Sequence variants of a minibinder against peptidyl-tRNA hydrolase

The target is peptidyl-tRNA hydrolase from Staphylothermus marinus.

Target sequence: MLRNTEYKQVIIVRTDIKMSKGKLAVQVAHAAVSAAFEAYKKKREWFLEWWATGQKKIVVKGGSERDLLKYAEMAKKKDLPVAIIRDAGLTELPPNTLTAVGIGPGPSRKIDEITGDLKLL

Starting binder sequence: NNNLSPKEDEEQDKIDKAVLERAFAIVAAGHKKGEDKDAVRARVRKLVKENGADEELLMFMADMMMALLAGQ

In silico complex, binder last:
Amino acid sequence: MLRNTEYKQVIIVRTDIKMSKGKLAVQVAHAAVSAAFEAYKKKREWFLEWWATGQKKIVVKGGSERDLLKYAEMAKKKDLPVAIIRDAGLTELPPNTLTAVGIGPGPSRKIDEITGDLKLL
Amino acid sequence: NNNLSPKEDEEQDKIDKAVLERAFAIVAAGHKKGEDKDAVRARVRKLVKENGADEELLMFMADMMMALLAGQ
């Protein structure tokens, strides 16, 4: 089982709002690092294997705030690391706008049950 | 941090999470302004120390974010 396990992180971005390329890059980086922090605290073995095997990251289109919260809840129910990113200081968006959800690092097969049908950004 | 009880670990996690969010705000702002990475890093380290967060872990996470924003 563990010898065949691939680990990855998936970042789900909000797609029903407009963000500049620079803002989006920051939100994705924030989601990736915050989810990795959660993994380091709660799923250390997954974090270490992911780190050692190249830190694979996939960015996918998520849709609305409701959609992203649904994916986050599904990840929590599967005991996956999750981070929900809300931007507090955007001039182009209302305060506390949900912009991204990071899931993992964790087993690719478990994460695919949630995000496998989402399109790449 | 190695000898913390489960409850003390939970409280440390809350401190670390809160300080990490503030650290990311510093990193994001510095990136937007084109600020020198060493200066940004020094400000993050000061914040982390002043608030009793796990310095080794938080500096690792901040460095990861800076590397991602730099395209590494």

All structures and binding outcomes described here are computed predictions, not measurements.

Round 1 makes three binder edits: Phe24Met in helix 1, and Met61Leu and Leu68Ile in helix 3. Phe24 lies against target His30 and Val33, Met61 against target Val33, Phe37 and Tyr40, and Leu68 against target Ala29 and Lys57. The combination appears to improve predicted binding and becomes the running best. The new residues keep these partners, except that Leu61 loses Tyr40. Binder Leu20 gains target Val33, and binder Met64 trades target Ala36 and Trp51 for Ala32 and Lys57. The hydrophobic face may fit better, but no single edit can be credited.

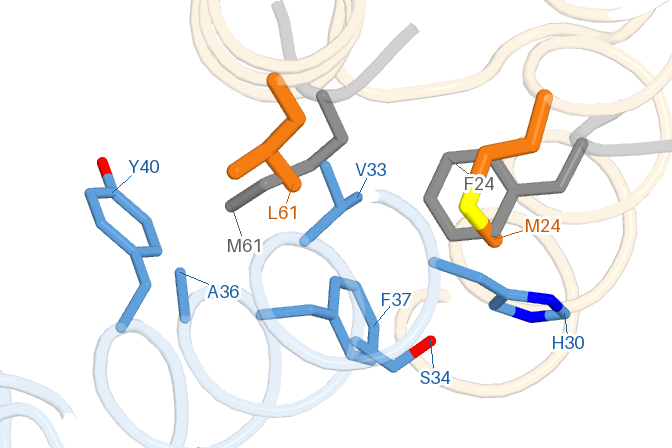
Met61Leu and Phe24Met near target His30, Val33, Phe37 and Tyr40, with old side chains gray, new ones orange and target residues blue. In every panel, a dashed line is a polar contact in that particular model; only those that persist from model to model count as bonds in the text.

Round 2 tests Ile68Phe, where isoleucine contacts target Ala29 and Lys57. Our model estimates that binding is essentially unchanged, so Ile68 stays. The ring meets target Ala25, Val28 and Ala29, while binder Asp13 and Asp16 lose their salt bridges to target Lys41. Added packing and lost charge pairing may offset each other.

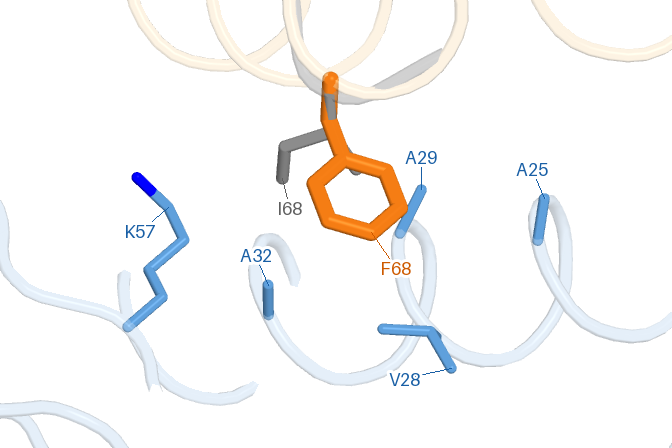
Ile68Phe with target Ala25, Val28, Ala29 and Lys57.

Round 3 combines Asp13Asn, Glu21His and Met24Leu in helix 1. Asp13 pairs with target Lys41, Glu21 grazes target His30 and Ser34, and Met24 rests on target His30 and Val33. This variant is predicted to underperform the running best and is set aside. Asn13 makes a hydrogen bond in place of the salt bridge, His21 has no persistent contact, and Leu24 keeps both partners. Weaker polar interactions are a possible cause.

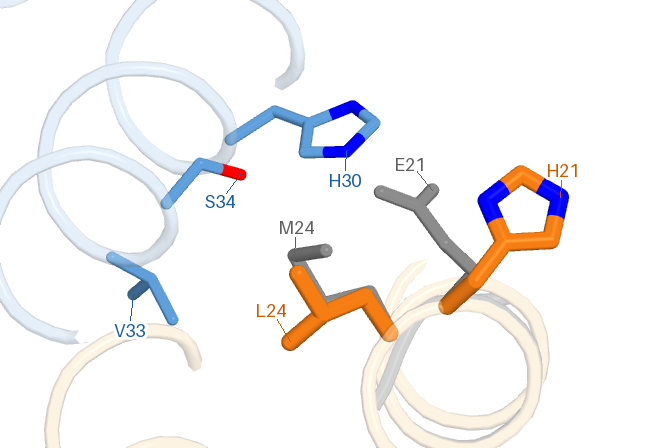
Met24Leu and Glu21His with target His30, Val33 and Ser34.

Round 4 introduces Leu57Trp in helix 3, where leucine sits against target Phe37 and Tyr40. The edit is computed to be unfavorable for binding and is dropped. Tryptophan retains both contacts and adds target Phe47, but binder Asp16 loses its salt bridge and binder Met64 loses target Lys57. The bulky ring may shift the binder enough to outweigh its extra packing.

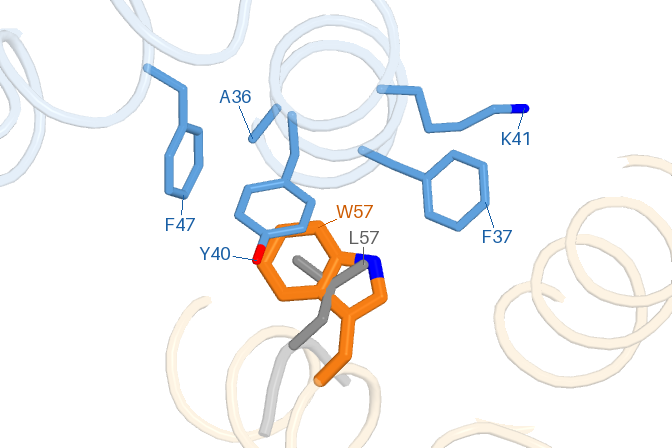
Leu57Trp with target Phe37, Tyr40 and Phe47.

Round 5 applies Asp16Arg and Lys17Leu in helix 1 and Met64Tyr in helix 3. Asp16 and Lys17 both touch target Phe37 and pair with target Lys41 and Glu38, respectively. Met64 contacts target Ala32, Val33, Trp50 and Lys57. The edits appear to impair predicted binding severely and are discarded. The binder cannot be placed reliably, so its new contacts are unknown. Removing two complementary charge pairs and putting arginine near a lysine could contribute, as could the bulk of tyrosine.

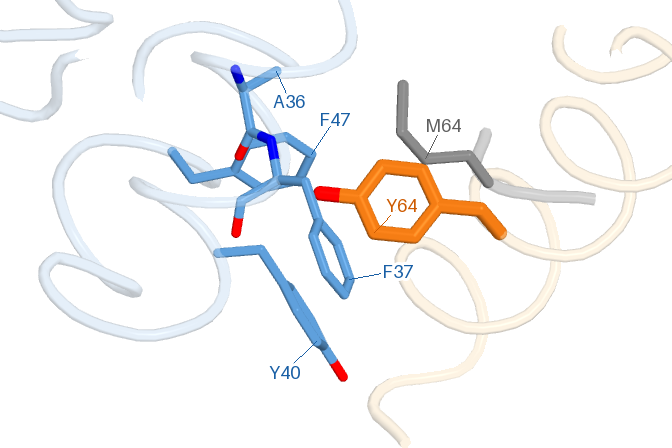
Met64Tyr with target Ala36, Phe37, Tyr40 and Phe47, the old binder overlaid on the new pose.

Round 6 tests Asp16Asn alone, replacing the aspartate that meets target Phe37 and Lys41. Our model estimates that it greatly diminishes binding, and Asp16 is retained. No dependable binding pose emerges. Asparagine is similar in size but uncharged, which suggests that the negative charge matters. The salt bridge alone is an incomplete explanation, since round 2 loses it at no net cost.

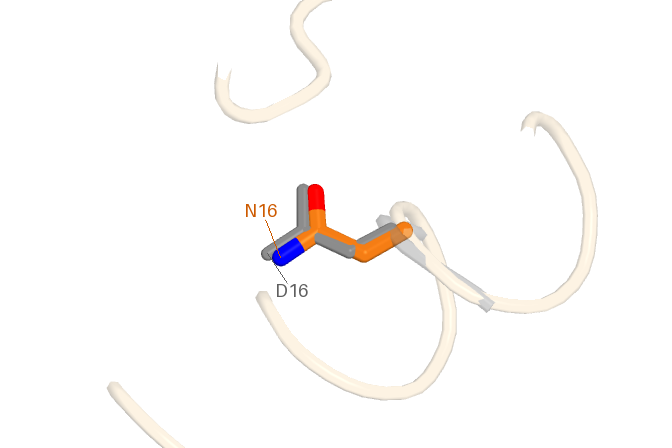
Asp16Asn, with the old binder overlaid on the new pose and no target residue near enough to draw.

Round 7 makes Leu69Trp in helix 3, where leucine nestles against target Ala25, Val26 and Ala29. The variant falls far below the running best in predicted binding and is not kept. Its position on the target is uncertain. These small target side chains probably bring the two helices close together, leaving little room for tryptophan.

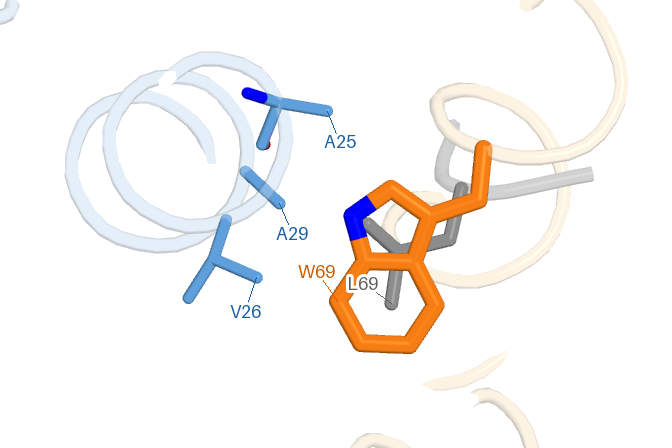
Leu69Trp with target Ala25, Val26 and Ala29.

Round 8 combines Ala28Ser, Met64Ile and Gln72Phe. Ala28 in helix 1 brushes target Val26, Met64 contacts target Ala32, Val33, Trp50 and Lys57, and the terminal Gln72 touches target Ala25. The set is predicted to be unfavorable for binding and is dropped. Ser28 remains marginal, Ile64 touches target Val33 and Trp51, and Phe72 adds target Val28. Binder Lys32 also approaches target Lys23, so charge repulsion may contribute, although the responsible edit is unclear.

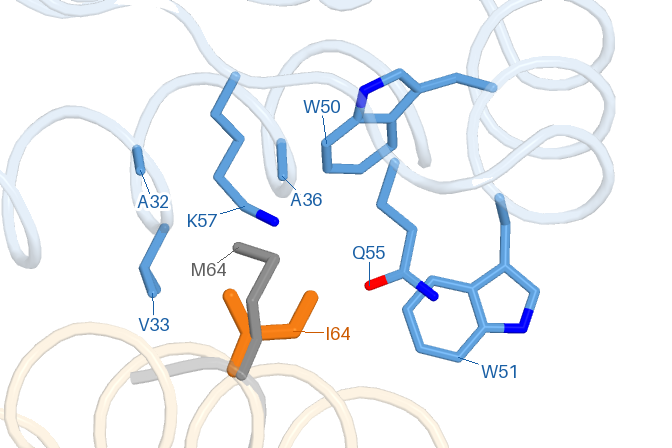
Met64Ile with target Ala32, Val33, Trp50, Trp51 and Lys57.

Round 9 tests Ile68Met, again replacing the isoleucine beside target Ala29 and Lys57. The edit appears to improve predicted binding slightly and joins the running best. Methionine holds both contacts and adds target Val28 and Ala32. Its flexible, unbranched chain probably follows this surface of small side chains more closely.

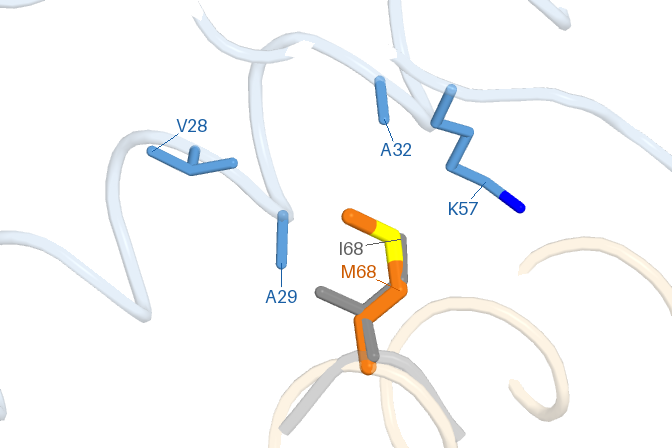
Ile68Met with target Val28, Ala29, Ala32 and Lys57.

Round 10 introduces Asp13Trp, where aspartate forms a salt bridge with target Lys41. Our model estimates no appreciable change in binding, and Asp13 stays. Tryptophan lies against target Phe37 and Lys41. Either this packing compensates for the salt bridge, or the charge at binder position 13 contributes little.

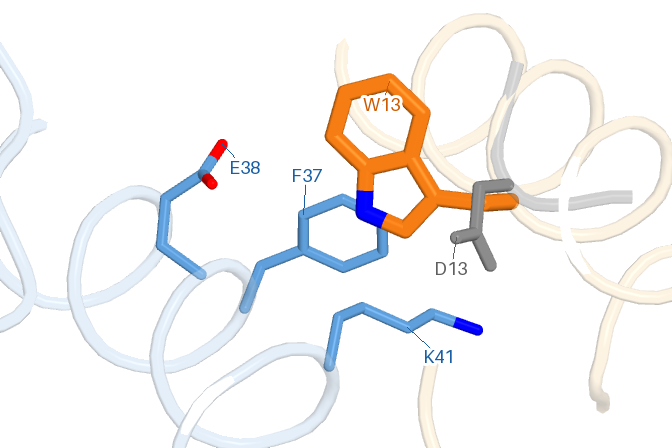
Asp13Trp with target Phe37, Glu38 and Lys41.

Round 11 applies Lys17Met, Met24Tyr and Leu69Ile. Lys17 touches target Phe37 and pairs with target Glu38, Met24 meets target His30 and Val33, and Leu69 covers target Ala25, Val26 and Ala29. The variant is expected to underperform the running best by a wide margin and is discarded. Its pose is too uncertain for contacts to be assigned. A lost charge pair, a polar ring at position 24 or altered branching at position 69 could each be involved.

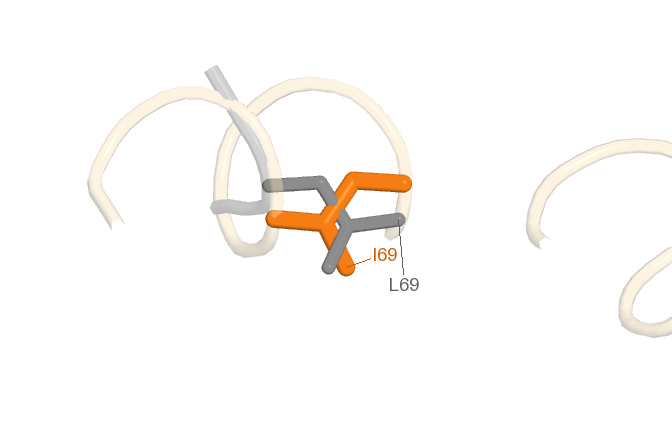
Leu69Ile, with the old binder superimposed on the new pose and no target residue within drawing range.

Round 12 isolates Met24Leu, at the position facing target His30 and Val33. The edit is computed to be neutral for binding, so Met24 remains. Leucine keeps both partners. Binder Glu21 gains a hydrogen bond to target Ser34, while binder Leu20 and Met64 lose some packing. Since position 13 also tolerates a substitution, Glu21His becomes the likeliest liability in round 3, though it is not tested alone.

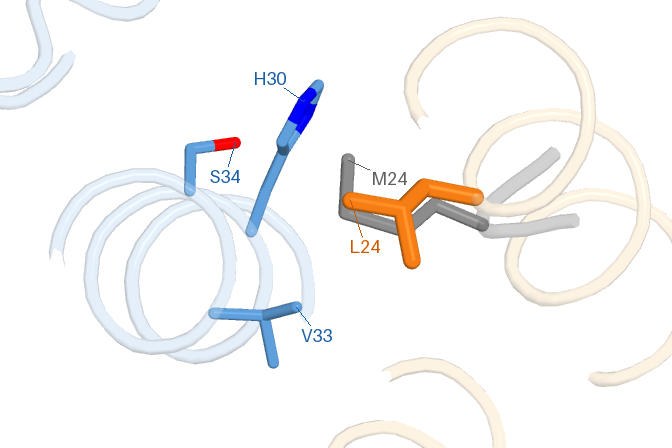
Met24Leu with target His30, Val33 and Ser34.

Round 13 combines Asp9Gln, Leu57Phe and Met68Leu. Asp9 in helix 1 has no lasting target contact, Leu57 touches target Phe37 and Tyr40, and Met68 spans target Val28, Ala29, Ala32 and Lys57. The edits appear to impair predicted binding and are not carried forward. Phe57 adds target Phe47, Leu68 gives up target Val28 and Ala32, and binder Met64 loses target Trp50. Reduced packing along helix 3 may contribute.

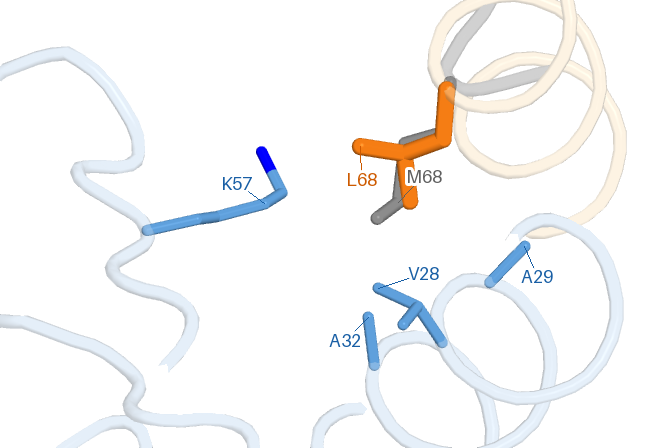
Met68Leu with target Val28, Ala29, Ala32 and Lys57.

Round 14 makes Phe60Met in helix 3, where phenylalanine rests against target Phe47 and Trp51. Our model estimates that the edit boosts binding, and it enters the running best. Methionine keeps both partners, while binder Leu61 now reaches target Phe47 and binder Met64 reaches target Trp51. Replacing a rigid ring with a slimmer chain probably lets these neighbors settle closer to the target's aromatic cluster.

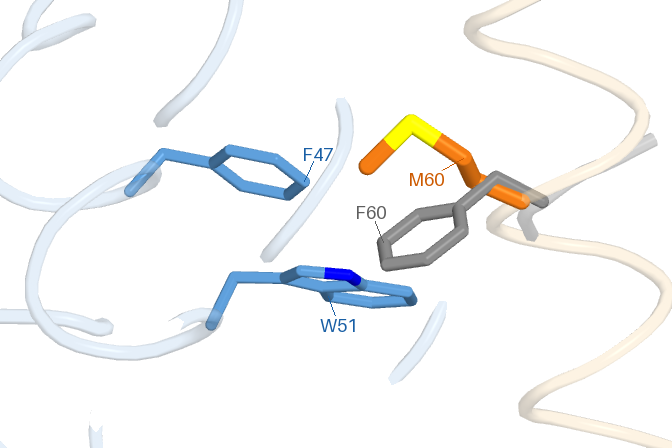
Phe60Met with target Phe47 and Trp51.

Round 15 tests Met64Gly, where methionine contacts target Ala32, Val33, Trp50, Trp51 and Lys57. The variant roughly matches the running best in predicted binding, and Met64 stays. Glycine makes no stable contact, binder Leu61 loses target Phe47, and binder Met68 loses target Val28. The contacts do not explain this tolerance; a residue with many neighbors need not be essential.

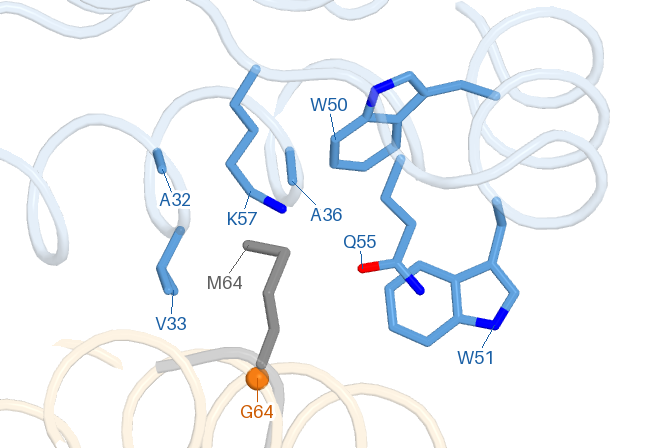
Met64Gly with target Ala32, Val33, Trp50, Trp51 and Lys57.

Round 16 applies Ala18Met, Asp63Glu and Met68Ile. Ala18 in helix 1 and Asp63 in helix 3 have no regular target partners, whereas Met68 meets target Val28, Ala29, Ala32 and Lys57. The set is predicted to be neutral for binding and is not adopted. Met18 and Glu63 remain unengaged, and Ile68 keeps only target Ala29 and Lys57. This is consistent with methionine's advantage at position 68 being small.

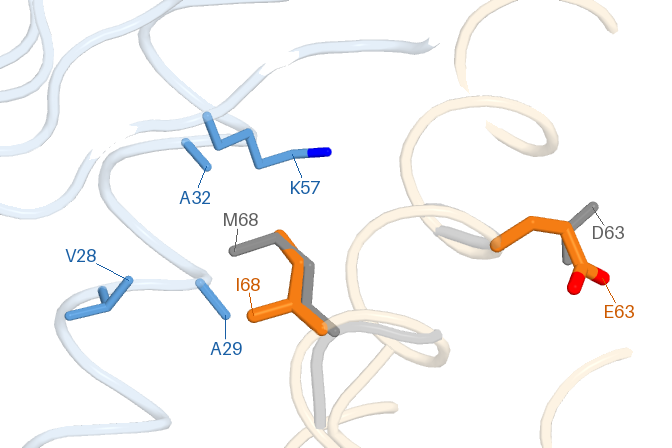
Met68Ile and Asp63Glu with target Val28, Ala29, Ala32 and Lys57.

Round 17 combines Leu57Phe, Asp63Glu and Met68Leu. Leu57 contacts target Phe37 and Tyr40, Asp63 lacks a steady partner, and Met68 touches target Val28, Ala29, Ala32 and Lys57. The edits appear to have little effect on predicted binding, leaving the running best unchanged. Phe57 adds target Phe47, Glu63 stays unengaged, and Leu68 loses target Val28 and Ala32. Two of these edits also feature in round 13, and the milder outcome here could reflect Met60, Glu63 or the retained Asp9.

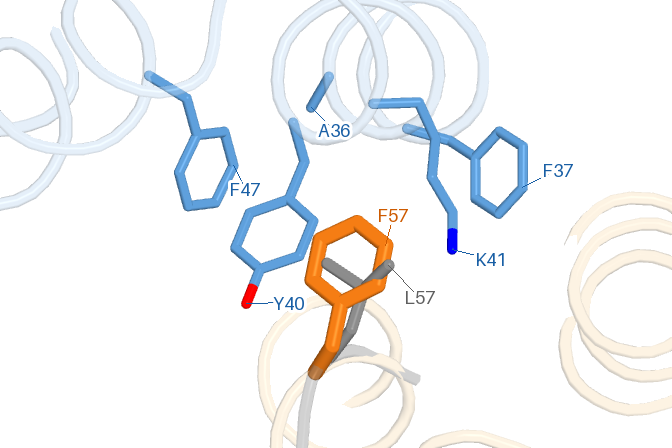
Leu57Phe with target Phe37, Tyr40 and Phe47.

The best design overall is that of round 14, which carries Phe24Met, Phe60Met, Met61Leu and Leu68Met relative to the start. It is predicted to bind far better than the starting binder, and its interface is modelled with confidence.

Final binder sequence: NNNLSPKEDEEQDKIDKAVLERAMAIVAAGHKKGEDKDAVRARVRKLVKENGADEELLMMLADMMMAMLAGQ

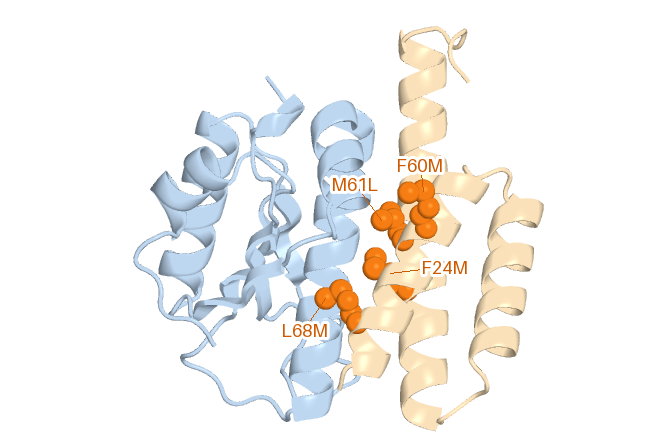
The whole final complex, with the target pale blue, the binder pale orange and side chains that differ from the start as orange spheres.

The predictions favor a binder that lays medium-sized hydrophobic side chains from helices 1 and 3 along the target's helical surface. Binder Leu20, Leu57 and Leu61 together cover target Val33, Phe37 and Tyr40, and either methionine or leucine at position 24 suits target His30 and Val33. Methionine is preferred to phenylalanine at position 60, against target Phe47 and Trp51, and is slightly favored at position 68, against target Val28, Ala29 and Ala32. Binder Leu69 suits the patch around target Ala25 and Val26.

At the polar edge, the predictions favor keeping binder Asp16 opposite target Lys41. Binder Lys17, paired with target Glu38, and binder Glu21, hydrogen-bonded to target His30, also seem worth keeping, although that evidence comes only from combined edits. Position 13 tolerates tryptophan and position 64 tolerates glycine. The clearest changes to avoid are neutralizing Asp16 and placing tryptophan at position 57 or 69. None of the single edits that introduces an aromatic ring improves predicted binding, even when it adds contacts.